Biochemist: The target is a thioredoxin domain-containing protein from Burkholderiales.
Target sequence: MLSLCAPLAAALEIVPFSAEALAQAQRADAPIALHFHSKSCGTCRLQAKAFEAMRADTGLALTLLVVDFDEDRETSRAFRVMAPGALIVLRGSVERARLLGVVEPERLRAALRSAL
Starting binder sequence, our first baseline: QTAEEMLDLAQAQLDDMAENGFSPSDFRQALISMFDELIERLGPGSITRRDMRRMIRLKQRALRRLRRRLRQ

Modelled complex:
Amino acid sequence: MLSLCAPLAAALEIVPFSAEALAQAQRADAPIALHFHSKSCGTCRLQAKAFEAMRADTGLALTLLVVDFDEDRETSRAFRVMAPGALIVLRGSVERARLLGVVEPERLRAALRSAL
Amino acid sequence: QTAEEMLDLAQAQLDDMAENGFSPSDFRQALISMFDELIERLGPGSITRRDMRRMIRLKQRALRRLRRRLRQ
């Protein structure tokens, strides 16, 4: 019997927001995060760069959903986000962290870990 | 979502924006987005006079913070 079914260390997965991806994480009581991103927002680009670098961190086993703040007003309203550059971190349906305008990688990483 | 809850969230977001790494231009755009949302959600028939005054004071405070950032 091989141990090929043993869990591998998961990496941070960064994908576009979809209501289905969020609903799947909520049903599974899984860690998930939302990044509210605007193309005209330099702060958002710094945050995205930090998240991309975090894909190498094998301890961050969650999905980061990128919300288009410019086009997806419905999702911003649902999460009570009124400005781009927000990071919302959830475990299932429970909000574990909410940051706005934070670019420091260590603070962003700590917020992501709060749902693990 | 009540007007009080929305104004509490807006105040918390303003405090975070003031203390974090927003550039002056990003801060200005975030303020515009935030107050446009507040005005749209808190239309004249849905808020008290007291909540309206609080929104106006938040806006004045935010504009003072923006002006300070632009002078630096």
């Amino acid at each position: 019997m091989l141990s090929l079914c043993a869990p591998l260390a998961a990496a941070l997965e960064i994908v576009p927001f979809s209501a289905e991806a969020l609903a799947q994480a909520q049903r599974a009581d899984a860690p998930i995060a939302l990044h509210f991103h605007s193309k005209s927002c330099g702060t958002c680009r710094l945050q995205a760069k930090a998240f991309e670098a975090m894909r190498a961190d094998t301890g961050l086993a969650l999905t980061l959903l990128v919300v288009d703040f410019d086009e997806d007003r419905e999702t911003s309203r649902a999460f009570r986000v009124m400005a781009p550059g927000a990071l919302i971190v959830l475990r299932g349906s429970v909000e574990r962290a909410r940051l706005l305008g934070v670019v420091e990688p260590e603070r962003l990483r700590a917020a992501l870990r709060s749902a693990l | 979502q009540t007007a009080e809850e929305m104004l509490d969230l807006a105040q918390a977001q303003l405090d975070d924006m003031a203390e974090n790494g927003f550039s002056p231009s990003d801060f200005r755009q975030a303020l515009i987005s935030m107050f446009d949302e507040l005005i749209e959600r808190l239309g004249p028939g849905s808020i008290t006079r007291r909540d309206m005054r609080r929104m106006i004071r938040l806006k004045q405070r935010a504009l003072r913070r923006l002006r300070r950032r632009l002078r630096q």
All structures and outcomes here are computed, not measured, so experiments could show different effects on binding. Trial 1 makes two substitutions in the binder: Q1L in the loop at its start and E37D in helix 2. What happens?

Structural biologist: The pair makes no clear difference, so the baseline stays as it is. Q1 rests against target R80, while L1 only grazes it. D37 keeps E37's salt bridges to target R73 and R77 but no longer lies against R77. The likely reason for so little change is that aspartate, though shorter, carries the same negative charge.

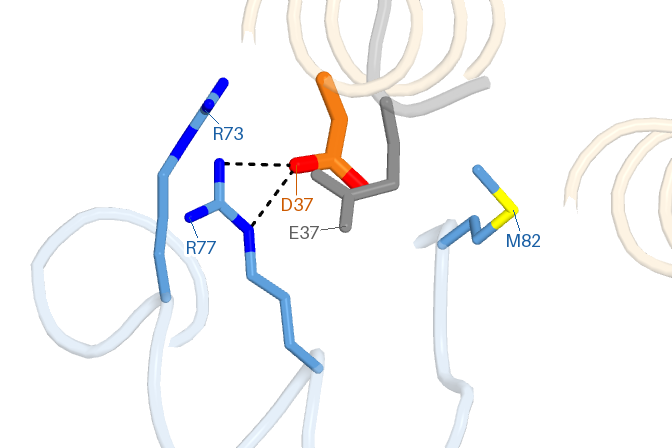
Close-up of E37D, with the old side chain in gray, the new one in orange and the target's R73, R77 and M82 in blue. In every panel, a dashed line is a polar contact in that particular model; the text counts only contacts that most of the models share.

Biochemist: Trial 2 combines L9V in helix 1 with A30P in helix 2. How does that rank?

Structural biologist: Far worse. L9 sits against target R80, and A30 makes only slight contact with target M82, A83 and P84. With both changed, the model finds no reliable placement for the binder. Proline tends to disrupt a helix, which may be the larger problem, but the trial can't separate it from the trimmed side chain at position 9.

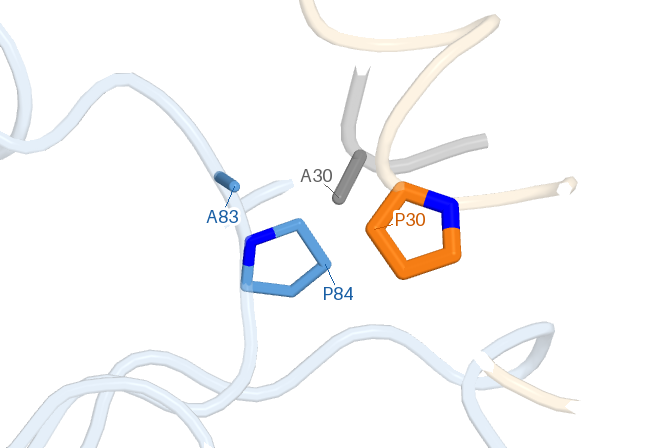
Close-up of A30P, with the target's A83 and P84.

Biochemist: Trial 3 is a single substitution, D26L, in helix 2. Does it help?

Structural biologist: No, D26L is predicted to impair binding. D26's side chain hydrogen-bonds to the backbone of target G42 and T43 and to T43's side chain, and it also touches C41 and G42. The variant has no dependable pose. Leucine can't form those hydrogen bonds, which probably explains the drop.

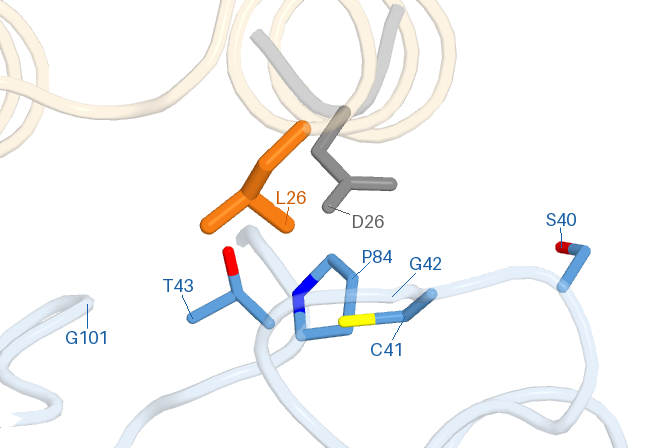
Close-up of D26L, with the target's S40, C41, G42, T43, P84 and G101.

Biochemist: In trial 4, E40R reverses a charge in helix 2. What is the effect?

Structural biologist: Predicted binding is weaker. E40 forms salt bridges with target R73 and R77. An arginine there would bring positive charge towards positive charge, a likely reason why the modelled complex is no longer well defined.

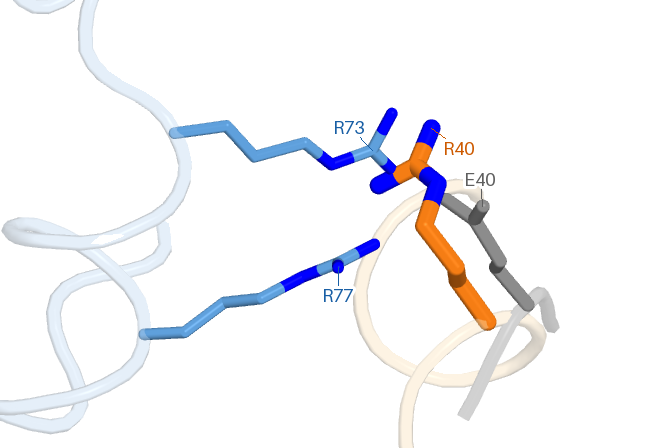
Close-up of E40R, laid onto the earlier design's pose, with the target's R73 and R77.

Biochemist: Trial 5 pairs Q1A with S23T, in the loop between helices 1 and 2. Where does it land?

Structural biologist: It ranks worse. A1 loses Q1's contact with target R80, while T23 grazes target T43 just as S23 does. The contacts don't really explain the result: Q1L also gives up most of the R80 contact, yet trial 1 shows no clear change.

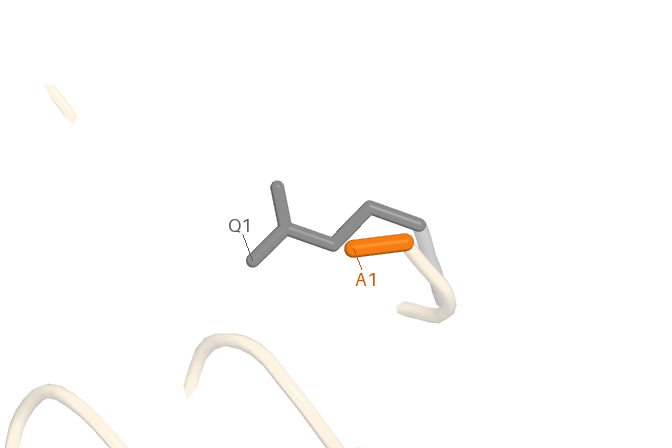
Close-up of Q1A, with the old binder laid onto the new pose and no target residue close enough to be drawn.

Biochemist: Trial 6 joins D16T in helix 1 to S33P in helix 2. Is the pair tolerated?

Structural biologist: The pair is predicted to diminish binding. D16 lies against target L100 and S33 against target F69, but the new complex can't be placed with confidence. Proline within helix 2 is a plausible cause, though D16T may contribute.

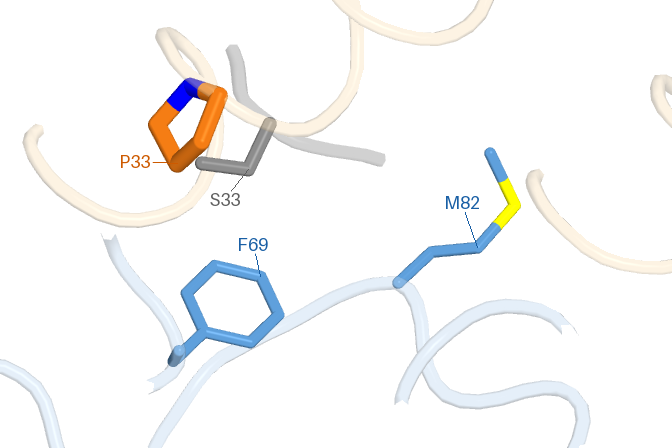
Close-up of S33P, with the target's F69 and M82.

Biochemist: Trial 7 moves to helix 3 with M55Q. Does a change there matter?

Structural biologist: It does: the variant ranks worse. M55 has no steady contact with the target, and the variant's pose is unreliable, so the interface contacts leave this result unexplained.

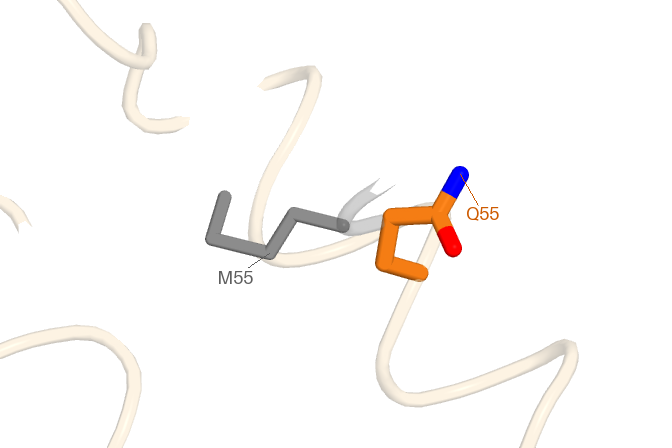
Close-up of M55Q, laid onto the earlier design's pose, with no target residue close enough to be drawn.

Biochemist: Trial 8 enlarges a nonpolar side chain in helix 2, L38F. What follows?

Structural biologist: Weaker predicted binding. L38 sits against target M82, and with F38 the model no longer settles on a clear pose. Both side chains are nonpolar, so phenylalanine's larger size and different shape may be what fits poorly.

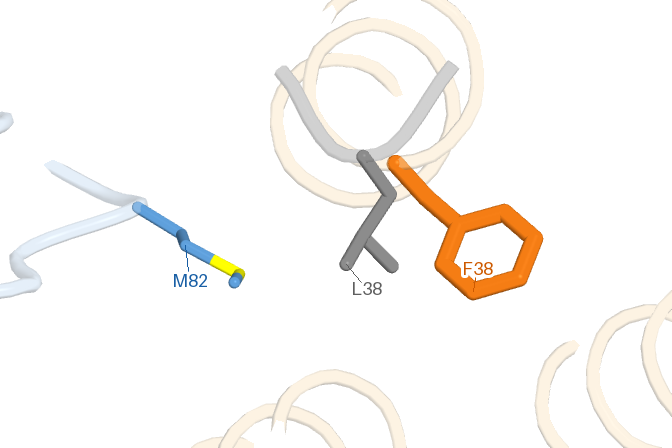
Close-up of L38F, with the target's M82.

Biochemist: Trial 9 changes two helix 1 residues, M17L and N20F. How do they fare?

Structural biologist: Together they are predicted to impair binding. M17 touches target L100. N20 does more: its side chain hydrogen-bonds to L100's backbone and to target R107, and it rests on target G101. The new pose is uncertain. Phenylalanine can't replace those hydrogen bonds, a likely factor, although M17L isn't tested separately.

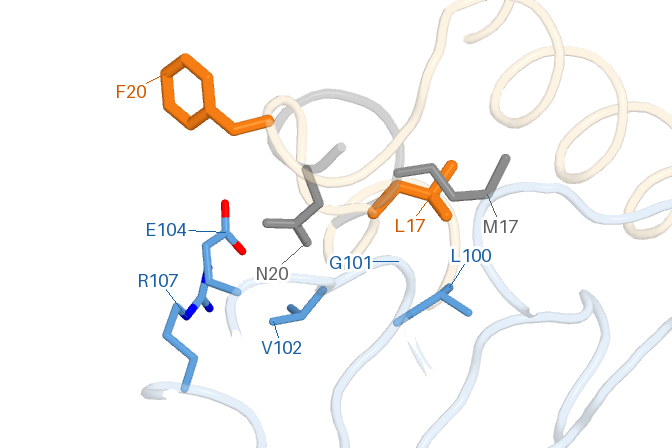
Close-up of M17L and N20F, with the target's L100, G101, V102, E104 and R107.

Biochemist: Trial 10 places a bulky side chain in the loop after helix 1, G21I. What does that do?

Structural biologist: G21I ranks better and becomes part of the baseline. G21 shares a backbone-to-backbone hydrogen bond with target G101. That bond goes, but I21's side chain now covers G101. Elsewhere, binder Q29 gains a hydrogen bond to target S40, while F22 loses its contacts with T43 and G101. The added nonpolar surface probably outweighs the losses.

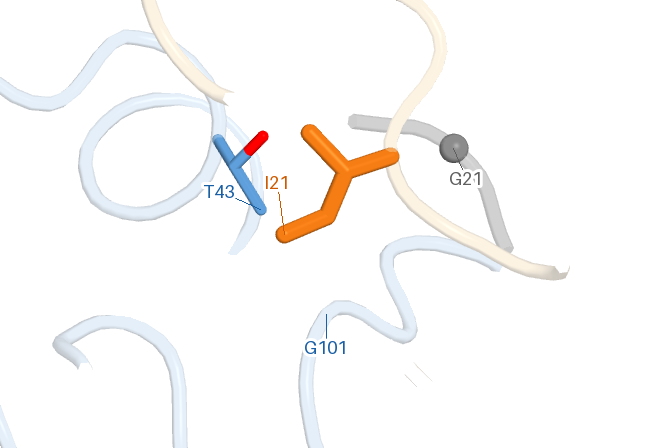
Close-up of G21I, with the target's T43 and G101.

Biochemist: Trial 11 starts from that G21I baseline and makes two acidic residues in helix 2 nonpolar: D26V and E40L. The outcome?

Structural biologist: Far worse. D26 still hydrogen-bonds to target G42 and T43, and E40 still pairs with target R73 and R77. Neither valine nor leucine can do either job, which fits the loss of a dependable pose, but the trial doesn't divide the blame.

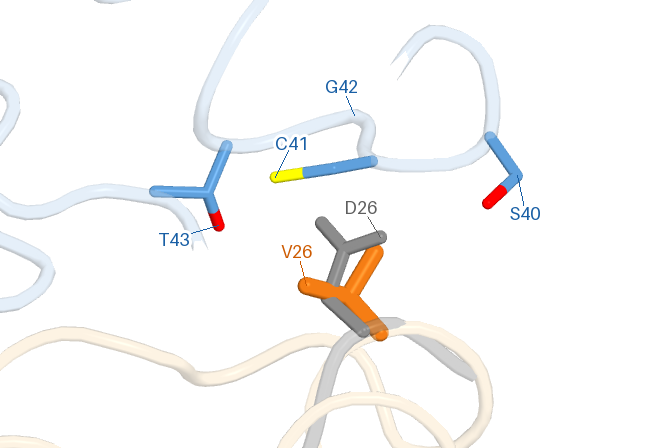
Close-up of D26V, laid onto the earlier design's pose, with the target's S40, C41, G42 and T43.

Biochemist: Trial 12 tries N20F again, this time with E37V in helix 2. Does the new background rescue it?

Structural biologist: No, predicted binding is much weaker. N20 has its hydrogen bonds to L100's backbone and R107, and E37 its salt bridges to R73 and R77. Both replacements are nonpolar, so the likely cost is polar and charged contacts on two helices at once. The pose is again unreliable.

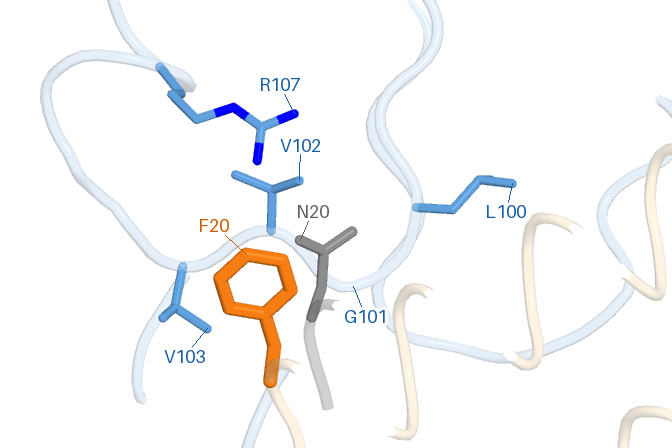
Close-up of N20F, with the target's L100, G101, V102, V103 and R107.

Biochemist: Trial 13 alters charge at two sites, L9R in helix 1 and R41E in helix 2. What comes of it?

Structural biologist: The pair ranks far worse. L9 rests against target R80 and M82; R9 stays beside R80 but loses M82. R41 lies along target R77 despite their like charges, whereas E41 only brushes R77 and M82. Repulsion between R9 and R80 may be part of the cause, and E41 gains no salt bridge to offset it.

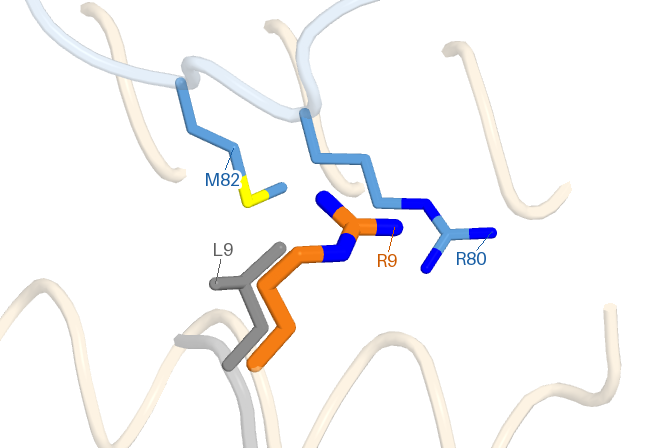
Close-up of L9R, with the target's R80 and M82.

Biochemist: Trial 14 works in helix 2 with S33Y and R41Q. How does the pair compare?

Structural biologist: It is predicted to improve binding, and both substitutions join the baseline. S33 touches only target F69. Y33 reaches F69, A83 and P84, and hydrogen-bonds to S38, S40 and D70. Q41 keeps its contact with R77 without the like charge. Also, A10 now meets M82, while D26 loses its hydrogen bond to T43's side chain. Tyrosine's large aromatic ring with a polar end probably helps, but R41Q may share the credit.

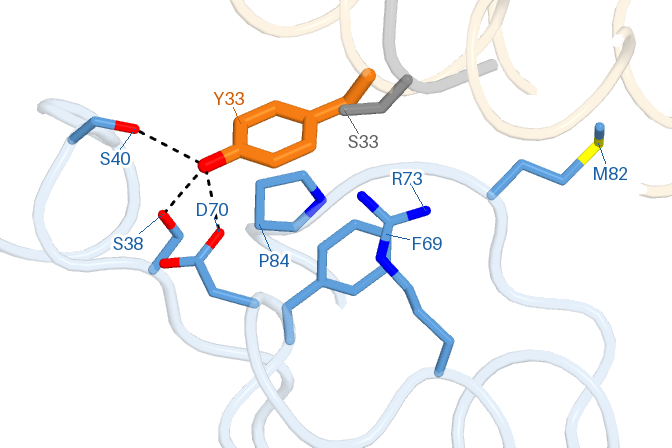
Close-up of S33Y, with the target's S38, S40, F69, D70, R73, M82 and P84.

Biochemist: Trial 15 lengthens an acidic side chain in helix 1, D16E, and swaps F22N in the loop after it. What is the result?

Structural biologist: The pair ranks better, so both changes carry forward. D16 only lies against target L100; E16 does that and also hydrogen-bonds to L100's backbone, perhaps because its side chain is longer. F22 has no steady contact in this baseline, and N22 just grazes target V103 and E104. The two effects aren't separated.

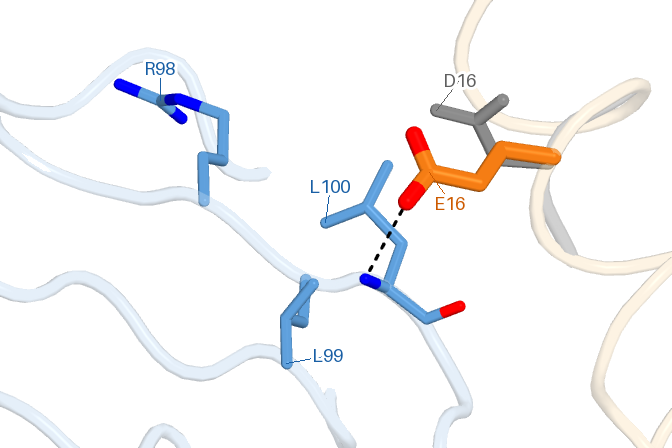
Close-up of D16E, with the target's R98, L99 and L100.

Biochemist: Trial 16 takes the new E16 to lysine, E16K, and lengthens D26 with D26E. Does either refinement pay?

Structural biologist: Together they leave the ranking essentially level, and the baseline is kept. K16 still touches L100 but loses the hydrogen bond to its backbone. E26 bonds to the backbone of both G42 and T43, where D26 now reaches only T43's. The gain at one site may offset the loss at the other.

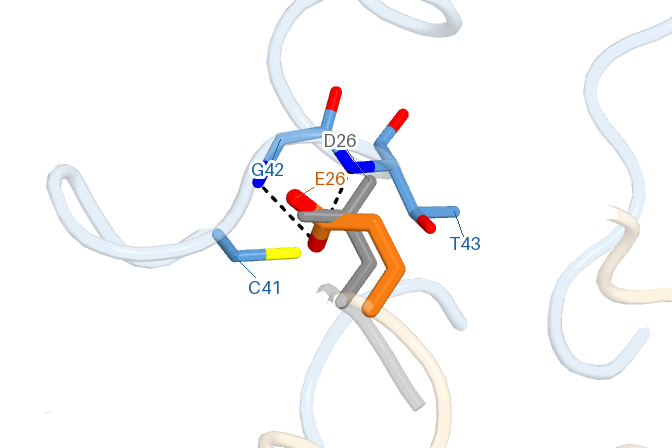
Close-up of D26E, with the target's C41, G42 and T43.

Biochemist: Which design finishes as the best?

Structural biologist: The one from trial 15, carrying D16E, G21I, F22N, S33Y and R41Q. It ranks far better than the starting binder, and its predicted interface is confident.
Final binder sequence: QTAEEMLDLAQAQLDEMAENINSPSDFRQALIYMFDELIEQLGPGSITRRDMRRMIRLKQRALRRLRRRLRQ

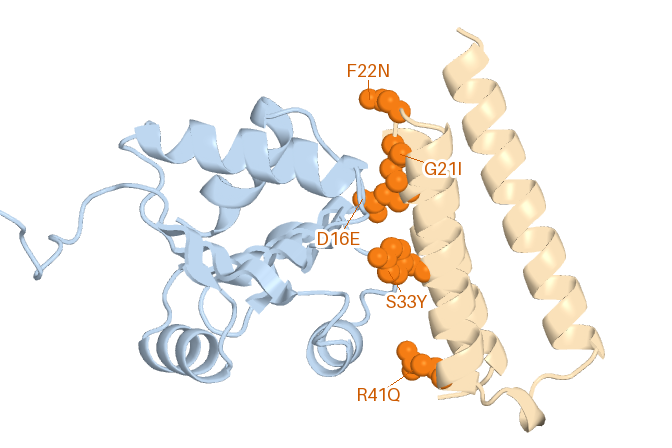
The whole final complex, with the target in pale blue, the binder in pale orange and the side chains that differ from the start as orange spheres.

Biochemist: So what does this target want from a binder?

Structural biologist: The predictions favor acidic side chains at 37 and 40, facing target R73 and R77. Aspartate seems tolerated at 37, while arginine at 40 ranks worse on its own. Position 26 needs a side chain that can hydrogen-bond near G42 and T43: leucine alone fails there, while glutamate holds level alongside E16K. N20 looks worth keeping for L100 and R107, since both pairs containing N20F rank worse.

Around M82, L38 is preferred to phenylalanine, and L9 is best left alone, though its variants were tested only in pairs. Isoleucine at 21 is the clearest single gain, covering G101. Tyrosine at 33, glutamine at 41 and glutamate at 16 are promising, but each arrived with a partner.

What to avoid is extra positive charge facing the target's arginines, nonpolar replacements for side chains that hydrogen-bond or form salt bridges, and, more tentatively, proline inside helix 2. M55 adds a caution: a residue with no steady target contact can still matter to the prediction.